# Side-chain variation in an antibody Fv against an EfeO-type cupredoxin-like protein

Target, an EfeO-type cupredoxin-like domain-containing protein from Chromobacteriaceae: MRTLLASALMVFAVSSYAADADSFTLNLTDKGFEPASLEVPAGKPFKVMVNNQTKKTAEFESKQLHKEKVVAAGKSVSVSFAALKAGTYNFVDEYNEDKAKGTIVAK

Starting Fv, heavy and light variable domains: VH: QVQLVQSGAEVKKPGASVKVSCKASGYTFTDFHLHWVRQAPGQGLEWMGRINPDTGSAKYAPRLQDRVTMTRDTSTSTVYMELSSLRSEDTAVYYCARLNVVSEDVGDYWGQGTTVTVSS VL: DVVMTQSPLSLPVTLGQPASISCKSSQSSPDGDNQQLINWFQQRPGQSPRRLIYEGSKRDSGVPDRFSGSGSGTDFTLKISRVEAEDVGVYYCMQKDFGLLTFGQGTRLEIK

Co-folded model of the target and the binder:
């Protein structure tokens, strides 16, 4: 009975994670962001998991979206976004702007 | 060990230019931005800009962008800051710095400073 | 342009007593992540600056735990819980704004 109650409590904690239905992934590699163009639904809040797969500190940055998030080498960060109007929004890795850039496309 | 060693003191007349160098050692030169920060006598710190040594791309403080140029030489692991049309208010100690203002793992490192005096 | 305003500009403190330095930014981050943008630096007499605090509240390696940073929105504070003689110097807050850095005017801490 104690073990079943602990399992039920862990299930409730897992349910807290279920709020990522509109979650997307960006992978930062030595060749840049993959995908370089990320499509998201317009008019809905969403999250992007930025996975830094490089050996260098990076910074996900978008002036248009007012986001600046450091991502340590080999680590990940979740970036939350308000609902976007339909359009194309630029982002970069501030530490590698020439090679690591892309767009979020809200449709 | 990370070191940033700057060129020696300069005395200049108004209207001239100055070029200060900063030689980096103890780390991979192209992996980190280098910043320039100056400090007039008795005054606070003023950020001038930064350069990406891998690409040579620079970003400048808006107040200075018309007069400052930052370059690098990857073969000597050296960055340069050139300030043109010097005025008396450009008299300052000029620092180069490797700043990672958002990560503890790399820390910050500063050069010893270069005194530039602008006087008639 | 971001402007960082520190107060006080001069801070005489008795050894062993607390000190507090305020820093106000002219703009906040639109997404509420402005703590990640705030840094504090110390410059001892005759020395180059040194980072103390990054991301608003995180101590750099080797920084004593008597230093703490806090704040939100546009208002940030550096506190020294018990001032020591080695703490004499000028303290600067700094905000990052999309690759541009802006320092406050500095606060001169002196032992009285």
């Amino acid at each position: 009975m104690r073990t079943l109650l602990a399992s039920a409590l862990m299930v409730f904690a897992v349910s807290s994670y279920a709020a990522d239905a509109d979650s997307f992934t960006l992978n930062l590699t030595d060749k840049g962001f993959e995908p370089a163009s990320l499509e998201v639904p317009a008019g809905k809040p969403f999250k992007v998991m930025v996975n830094n797969q490089t050996k260098k500190t990076a910074e996900f940055e978008s002036k248009q979206l007012h986001k600046e998030k450091v991502v340590a080498a080999g680590k990940s960060v979740s970036v939350s976004f308000a609902a976007l109007k339909a359009g194309t929004y630029n982002f970069v890795d501030e530490y590698n702007e020439d090679k690591a850039k892309g767009t979020i496309v809200a449709k | 060990q990370v070191q940033l060693v700057q060129s020696g003191a300069e005395v200049k007349k108004p209207g001239a230019s100055v070029k200060v160098s900063c030689k980096a050692s103890g780390y991979t030169f192209t992996d980190f931005h280098l910043h320039w920060v100056r400090q007039a006598p008795g005054q606070g710190l003023e950020w001038m800009g930064r350069i990406n040594p891998d690409t040579g791309s620079a970003k400048y403080a808006p107040r200075l962008q018309d007069r400052v140029t930052m370059t690098r030489d990857t073969s000597t692991s050296t960055v340069y800051m050139e300030l043109s049309s010097l005025r008396s208010e450009d008299t300052a100690v000029y620092y180069c710095a490797r700043l990672n203002v958002v990560s503890e793992d790399v820390g910050d490192y500063w050069g010893q400073g270069t005194t530039v005096t602008v006087s008639s | 342009d971001v402007v960082m305003t520190q107060s006080p500009l001069s801070l005489p403190v008795t050894l062993g007593q607390p000190a507090s330095i305020s820093c106000k930014s002219s703009q906040s981050s639109p997404d509420g992540d402005n703590q990640q943008l705030i840094n504090w630096f110390q410059q001892r007499p005759g020395q180059s600056p040194r980072r103390l605090i990054y991301e608003g509240s995180k101590r750099d390696s080797g920084v004593p735990d008597r230093f703490s940073g806090s704040g939100s929105g546009t208002d940030f504070t550096l506190k020294i819980s018990r001032v020591e003689a080695e703490d004499v110097g000028v303290y600067y807050c700094m905000q990052k704004d999309f690759g541009l850095l802006t320092f406050g005017q500095g606060t001169r801490l002196e032992i009285k």

The site combines charged target strands bearing Glu59, Glu61 and His66 to Val70, a basic loop containing Lys55 and Lys56, and a largely acidic loop running from Glu94 to Lys99. Initially the light chain covers the strands while the heavy chain reaches both loops.

Antibody residues are always labelled heavy or light, and unlabelled residues belong to the target. Numbering is sequential along each chain and follows no antibody scheme. All structures and binding effects are computed, and none is measured experimentally. Each design is built on and compared with the current lead, initially the starting Fv.

## The acidic loop and the charged strands

Design 1, heavy p.Arg50Ser + light p.Pro30Glu + light p.Gln36Tyr, is less likely to bind, by the model. In the current lead, heavy Arg50 forms salt bridges with Glu94 and Glu97, light Pro30 rests against His66, and light Gln36 grazes Glu68, Lys69 and Val70. The variant cannot be placed reliably, so its contacts are unknown. Losing a positive charge beside the acidic loop is one plausible cause.

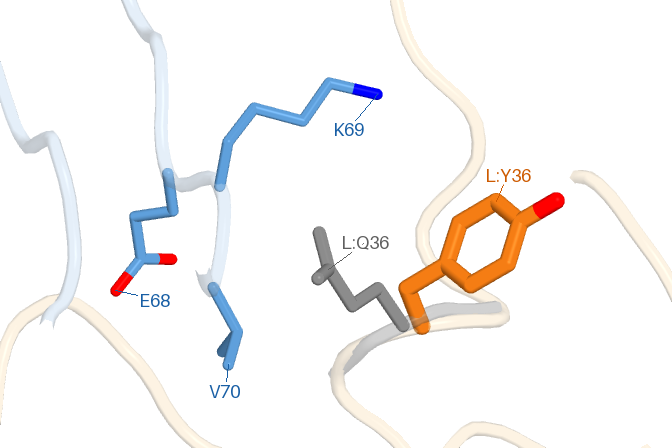
Light p.Gln36Tyr is overlaid on the earlier pose near Glu68, Lys69 and Val70, with the old side chain gray, the new one orange and target residues blue. Throughout, dashed lines are the polar contacts of just the one model drawn; the text counts only contacts that most of the models share.

Design 2, heavy p.His33Gly + heavy p.Ser103Leu + light p.Asp33Lys, gives a large predicted loss. Beforehand, heavy His33 lies against Glu94 and Tyr95, heavy Ser103 brushes Thr57, and light Asp33 pairs with Lys69. No dependable structure emerges for the variant. Glycine removes a packing ring and lysine reverses a complementary charge, so either could contribute.

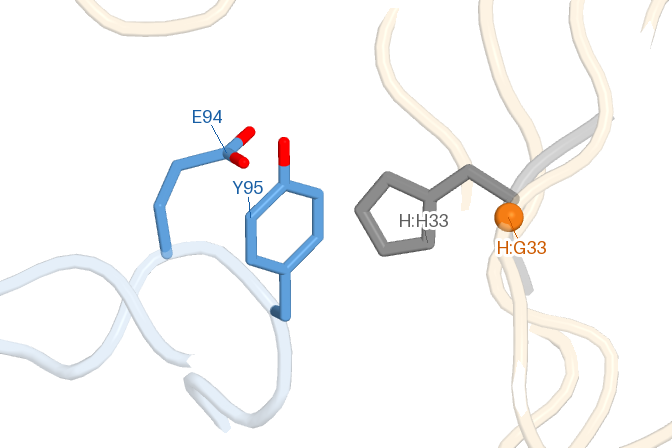
Heavy p.His33Gly is shown with Glu94 and Tyr95.

Design 3, heavy p.Val102Tyr + light p.Gly99Ala, is predicted to be neutral. Heavy Tyr102 contacts Val70 as the valine does, and light Ala99 remains marginal near Glu61 and Glu94. The Fv shifts, adding a salt bridge from light Lys96 to Glu68 but losing those from heavy Asp31 to Lys56 and heavy Arg50 to Glu97, along with the hydrogen bond from heavy Thr55 to Asp98. These changes may offset one another.

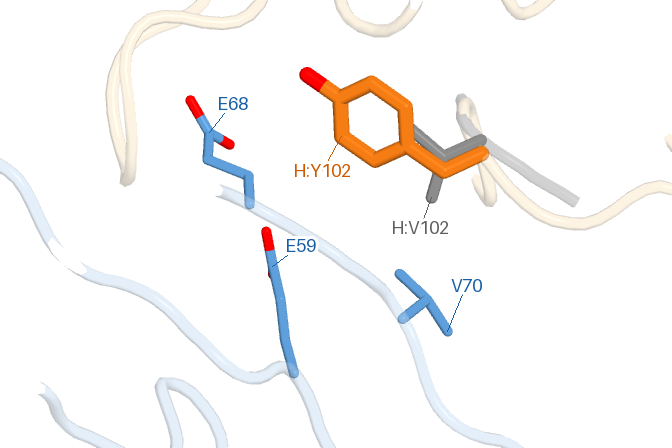
Heavy p.Val102Tyr appears with Glu59, Glu68 and Val70, with the earlier Fv overlaid on the new pose.

With design 4, heavy p.His33Tyr + heavy p.Thr55His + light p.Gly99Asn, computed binding goes down sharply. The original residues supply packing against Glu94 and Tyr95 (heavy His33), a hydrogen bond to Asp98 (heavy Thr55), and faint contact with Glu61, Glu68 and Glu94 (light Gly99). Every replacement is larger, which suggests crowding, although the variant's placement is too uncertain to confirm it.

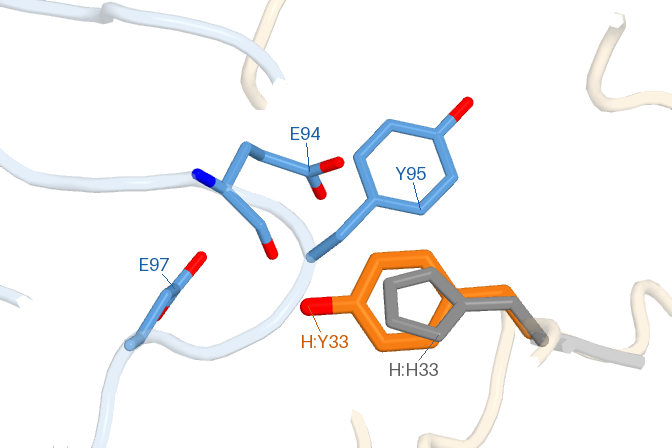
Heavy p.His33Tyr is superimposed on the earlier pose beside Glu94, Tyr95 and Glu97.

Design 5, light p.Asp97Ser + light p.Phe98Met, leaves computed binding about the same. Light Met98 gives up the phenylalanine's contact with His66 but keeps its packing against Glu61, Lys63 and Glu68 and its backbone hydrogen bond to Glu68. Light position 97 stays at the fringe of Glu68, and heavy Lys59 gains a salt bridge to Glu94. A flexible hydrophobic side chain apparently can stand in for the ring.

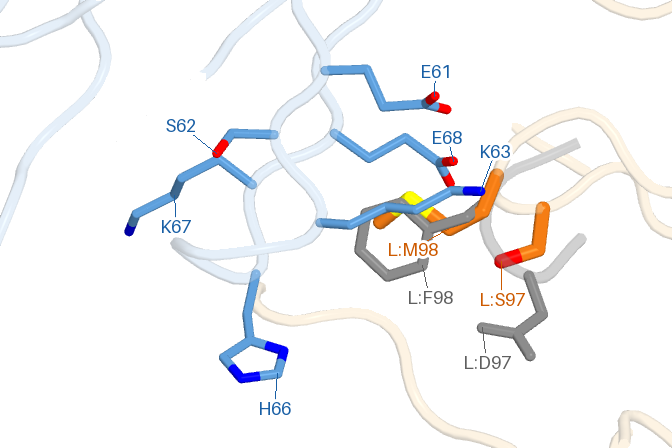
Light p.Asp97Ser + light p.Phe98Met is shown with Glu61, Lys63, His66 and Glu68.

Design 6, light p.Asp33His + light p.Lys96Tyr, is predicted to be strongly deleterious. The substitutions remove the charges that pair light Asp33 with Lys69 and light Lys96 with Glu59. The model finds no convincing arrangement for this variant, but largely neutral rings would be poor replacements in either salt bridge.

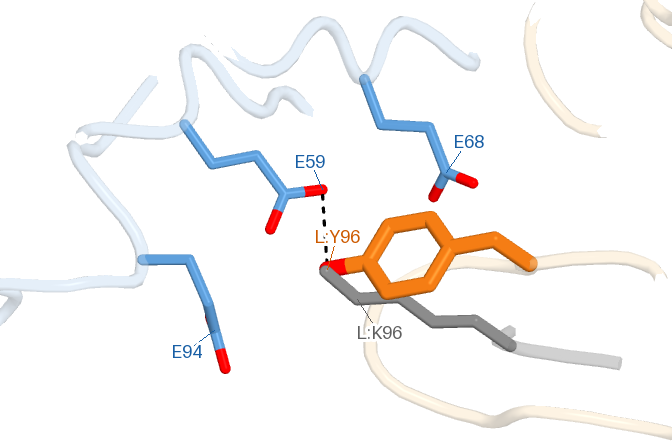
Light p.Lys96Tyr is drawn among Glu59, Glu68 and Glu94.

Design 7, heavy p.Asn100Ser + light p.Gly99Leu, is much less likely to bind, by the model. In the current lead, heavy Asn100 hydrogen-bonds to Tyr95 and light Gly99 skirts Glu61, Glu68 and Glu94. Serine may be too short for that bond, and leucine may fit poorly among carboxylates. Without a reliable structure, both remain inferences.

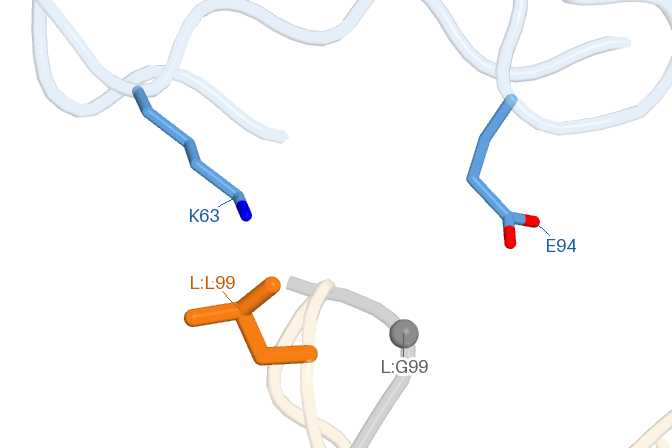
Light p.Gly99Leu is laid over the earlier pose near Lys63 and Glu94.

## The surroundings of Lys56, His66 and Glu68

Design 8, heavy p.Asp31Tyr + light p.Leu37Arg, gives a predicted gain and becomes the current lead. Heavy Tyr31 trades the aspartate's salt bridge to Lys56 for packing along both Lys55 and Lys56 and a backbone-to-backbone hydrogen bond with Thr57. Light Arg37 turns simple contact with Glu68 into a salt bridge and also bonds to the His66 backbone. Elsewhere, heavy Lys59 gains a bridge to Glu94, while heavy Arg50 loses Glu97 and heavy Thr55 loses its bond to Asp98. An aromatic ring suits the hydrocarbon stems of lysines, and arginine suits glutamate, so either substitution could be responsible.

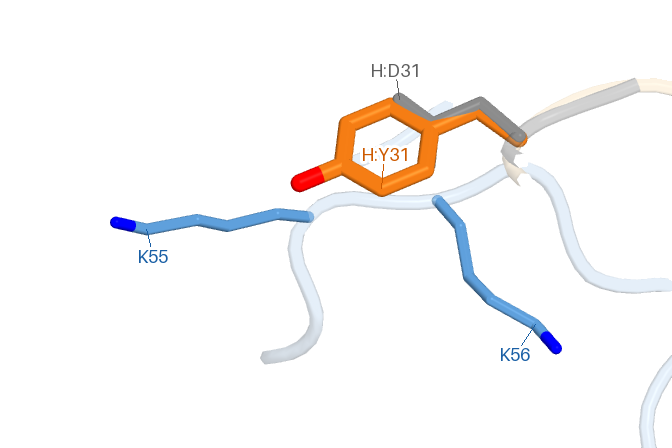
Heavy p.Asp31Tyr is shown with Lys55 and Lys56, with the earlier Fv overlaid on the new pose.

Design 9, light p.Ser29Gly + light p.Pro30Glu, is predicted to be harmless, with no gain. Light position 29 has no persistent target contact in either form. Light Glu30 retains the proline's packing against His66 and adds a hydrogen bond to it, which may be worth little in competition with water.

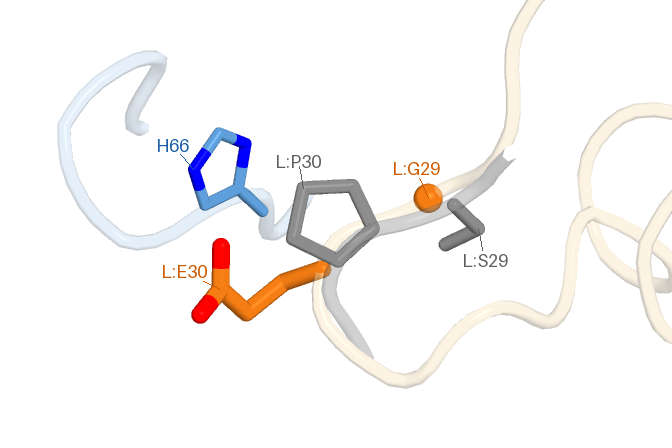
Light p.Ser29Gly + light p.Pro30Glu appears with His66.

For design 10, heavy p.Phe32Tyr + light p.Asp97Asn, computed binding is essentially unchanged. Either ring at heavy position 32 only skims Thr57 and Tyr95. Light Asn97 removes a negative charge that lies close to Glu68 in the current lead, but that relief brings no evident benefit in this pairing.

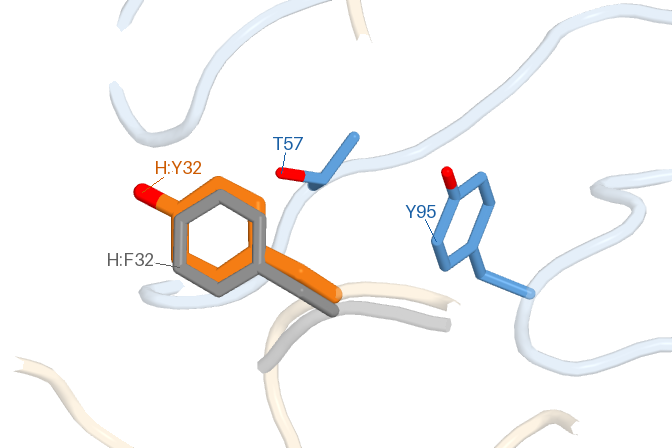
Heavy p.Phe32Tyr is drawn beside Thr57 and Tyr95.

## Tyr95 and the neighbouring glutamates

Design 11, heavy p.Asn52Arg + light p.Pro30Arg, is predicted to be very harmful. Heavy Arg52 keeps the asparagine's hydrogen bond to the Tyr95 backbone, while light Arg30 has only a glancing contact with His66 in place of the proline's packing. These modest differences do not explain the size of the loss.

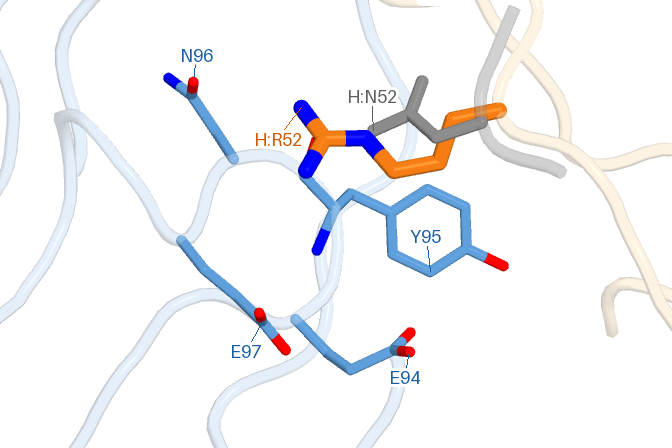
Heavy p.Asn52Arg is shown with Glu94, Tyr95, Asn96 and Glu97.

In design 12, heavy p.Thr30Asp + heavy p.His33Ala + heavy p.Arg50Asp, computed binding goes down steeply. Heavy Thr30 is peripheral to Lys56 in the current lead, whereas heavy His33 sits against Glu94 and Tyr95 and heavy Arg50 pairs with Glu94. The variant has no trustworthy placement. Removing the ring while turning attraction to Glu94 into repulsion probably undermines recognition of the acidic loop.

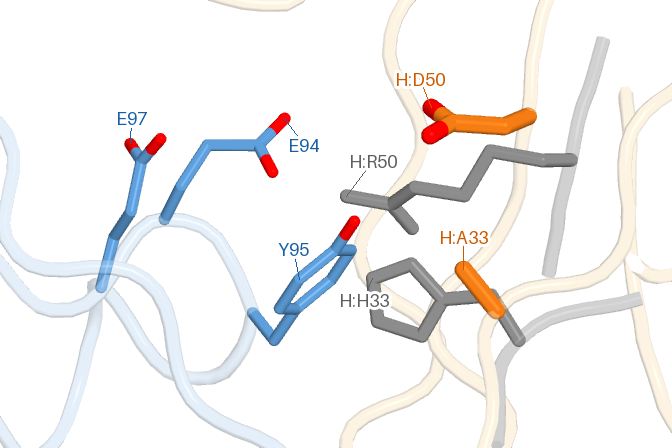
Heavy p.His33Ala + heavy p.Arg50Asp appears with Glu94, Tyr95 and Glu97.

Design 13, light p.Phe98Met + light p.Gly99Glu, produces no appreciable predicted change. Methionine again preserves most of the packing and the backbone bond to Glu68, here losing Lys67. Light Glu99 reaches further than glycine, bridging to Lys63 and leaning on Glu94, but approaches the like-charged Glu61. Light Gln36 and light Asp97 gain hydrogen bonds to Lys69 and His66, respectively. Attraction and repulsion may roughly cancel.

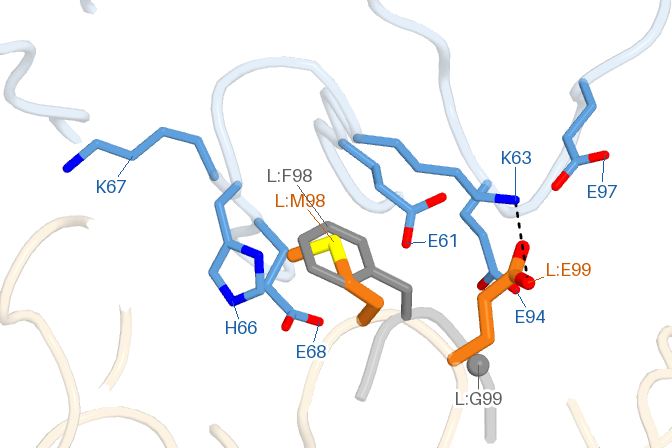
Light p.Phe98Met + light p.Gly99Glu is drawn with Glu61, Lys63, His66, Lys67, Glu68 and Glu94.

Design 14, heavy p.Phe32Ser + heavy p.Asn52Arg + heavy p.Ser103Arg, brings a large predicted loss. Heavy Ser32 loses the ring's faint contacts with Thr57 and Tyr95, and neighbouring heavy Tyr31 leaves Lys55. Heavy position 103, previously without a stable contact, just reaches Ala72. Heavy Arg52 again retains the bond to the Tyr95 backbone. Its presence here and in design 11 suggests that it is poorly tolerated, although neither design isolates it.

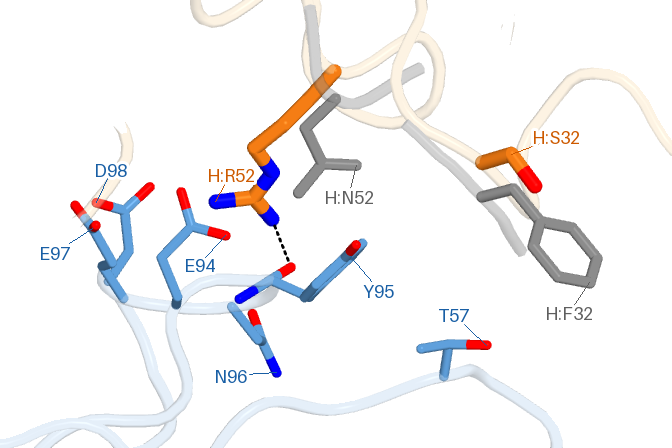
Heavy p.Phe32Ser + heavy p.Asn52Arg is shown with Thr57 and the loop from Glu94 to Asp98.

## The Lys56 and Asp98 loops and the adjoining strands

Design 15, heavy p.Thr55Gly + heavy p.Asn100Asp, is much more likely to bind, by the model, and becomes the current lead. Neither original residue holds a persistent contact in design 8. Now heavy Gly55 bonds to Asp98 through its backbone, and heavy Asp100 forms a salt bridge with Lys56 while resting against Tyr95.

The Fv also shifts. Heavy Tyr31 leaves Lys55, packs against and hydrogen-bonds to Asp30, and makes a backbone bond to Lys56. The bond from heavy Asn52 to the Tyr95 backbone and the bridge from heavy Asp54 to Lys56 disappear. Glycine may allow a closer approach while aspartate offers Lys56 a better-placed partner, but their contributions cannot be separated.

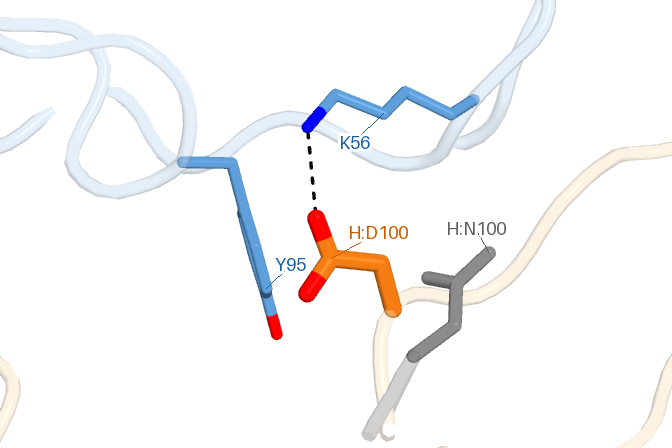
Heavy p.Asn100Asp appears with Lys56 and Tyr95, with the earlier Fv overlaid on the new pose.

With design 16, light p.Arg37Leu + light p.Asp97Ser + light p.Leu101Tyr, computed binding goes up, and all three substitutions pass into the current lead. The restored light Leu37 keeps contact with Glu68 without the salt bridge, and light Ser97 removes a like charge beside that glutamate. Light Tyr101 just reaches Glu94 and Tyr95, where leucine makes no lasting contact. Packing is gained from heavy Asp100 to Lys56 and from light Pro30 to His66 and Lys67, and lost from heavy His33 to Glu94. Because designs 5 and 10 also neutralize light position 97 without benefit, the gain may depend on the combination or the shifted pose.

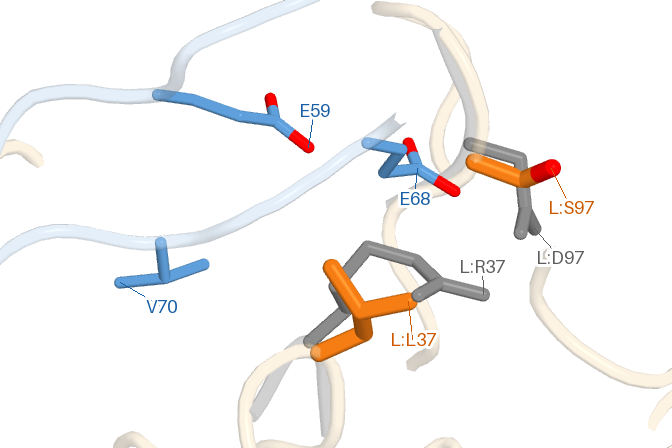
Light p.Arg37Leu + light p.Asp97Ser is drawn with Glu59, Glu68 and Val70.

Design 17, light p.Lys96Phe + light p.Phe98His, is predicted to be highly deleterious. Light Phe96 lies against Glu59, Val70 and Tyr95 but cannot reproduce the lysine's salt bridges to Glu59 and Glu94 or its hydrogen bond to Tyr95. Light His98 keeps the backbone bond to Glu68 and bonds to Glu61, yet loses the phenylalanine's broad packing. The Fv moves, and heavy Tyr31 loses its bonds to Asp30 and Lys56. New heavy-chain contacts with Lys55, Lys56 and Thr57 apparently cannot compensate for the missing charge and packing.

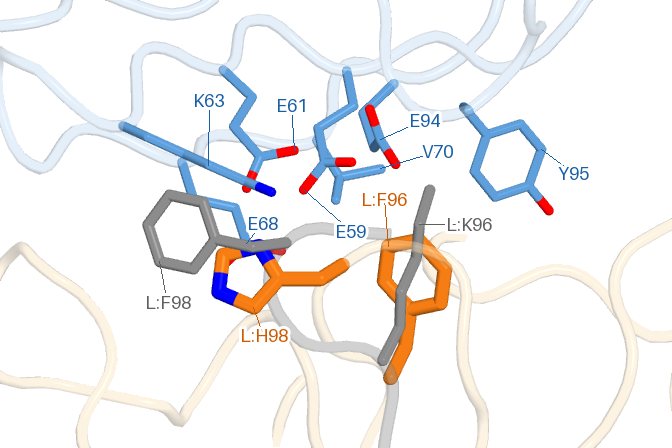
Light p.Lys96Phe + light p.Phe98His is shown with Glu59, Glu61, Glu68, Val70, Glu94 and Tyr95.

Design 18, heavy p.Gly55Ser + heavy p.Ser103Met, is predicted to be neutral. Heavy Ser55 maintains a hydrogen bond to Asp98 and adds packing. Heavy Met103 keeps the backbone-to-backbone bond with Lys55, exchanging the serine's side-chain bond for contact with Lys55 and Ala73. Bonds from heavy His33 to the Tyr95 backbone and from heavy Ser57 to Asp98 are lost, perhaps balancing the added packing.

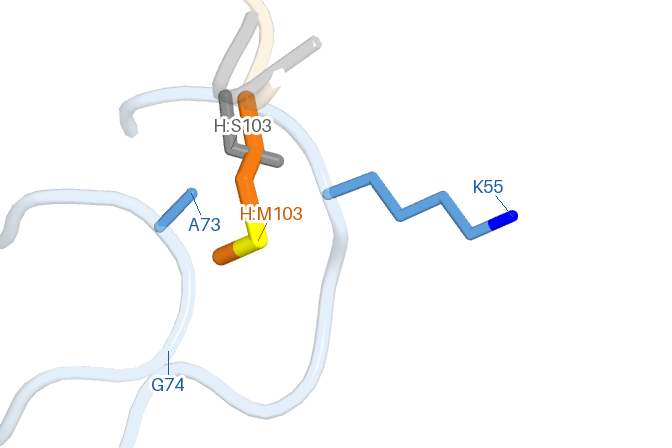
Heavy p.Ser103Met appears with Lys55, Ala73 and Gly74.

## The whole interface

Design 16 is the best overall and represents a large predicted gain over the starting Fv, with a confidently modelled interface. Its net substitutions are heavy p.Asp31Tyr + heavy p.Thr55Gly + heavy p.Asn100Asp + light p.Asp97Ser + light p.Leu101Tyr.

Sequence of design 16: VH: QVQLVQSGAEVKKPGASVKVSCKASGYTFTYFHLHWVRQAPGQGLEWMGRINPDGGSAKYAPRLQDRVTMTRDTSTSTVYMELSSLRSEDTAVYYCARLDVVSEDVGDYWGQGTTVTVSS VL: DVVMTQSPLSLPVTLGQPASISCKSSQSSPDGDNQQLINWFQQRPGQSPRRLIYEGSKRDSGVPDRFSGSGSGTDFTLKISRVEAEDVGVYYCMQKSFGLYTFGQGTRLEIK

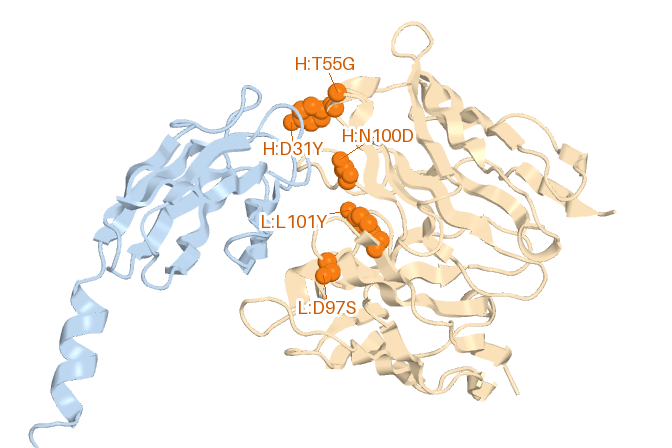
The whole complex shows the target in pale blue and the Fv in pale orange, with side chains that differ from the start as orange spheres.

The predictions favor a binder that matches charge patch by patch. At the basic loop, they favor an acid at heavy position 100 to pair with Lys56 and a tyrosine at heavy position 31 to span Lys56 and Asp30, supported by backbone bonds from heavy Val101 and heavy Ser103. Facing Glu59, Glu61, Glu94 and Glu97, they favor the positive charges of heavy Arg50, heavy Lys59 and light Lys96. Around Tyr95, Glu97 and Asp98, the preferred residues are heavy His33, a compact polar heavy Asn52, and glycine or serine at heavy position 55. Across the strands, light position 98 is best kept large and hydrophobic, as phenylalanine or methionine, while uncharged light Leu37 and light Ser97 suffice beside Glu68.

The predictions argue against removing the positive charge at heavy position 50 or light position 96, replacing heavy His33 or light Asp33, and placing arginine at heavy position 52. Light position 99 accepts alanine or glutamate, but asparagine and leucine appear only in designs with large predicted losses. Since every design combines substitutions, each of these single-position preferences remains an inference.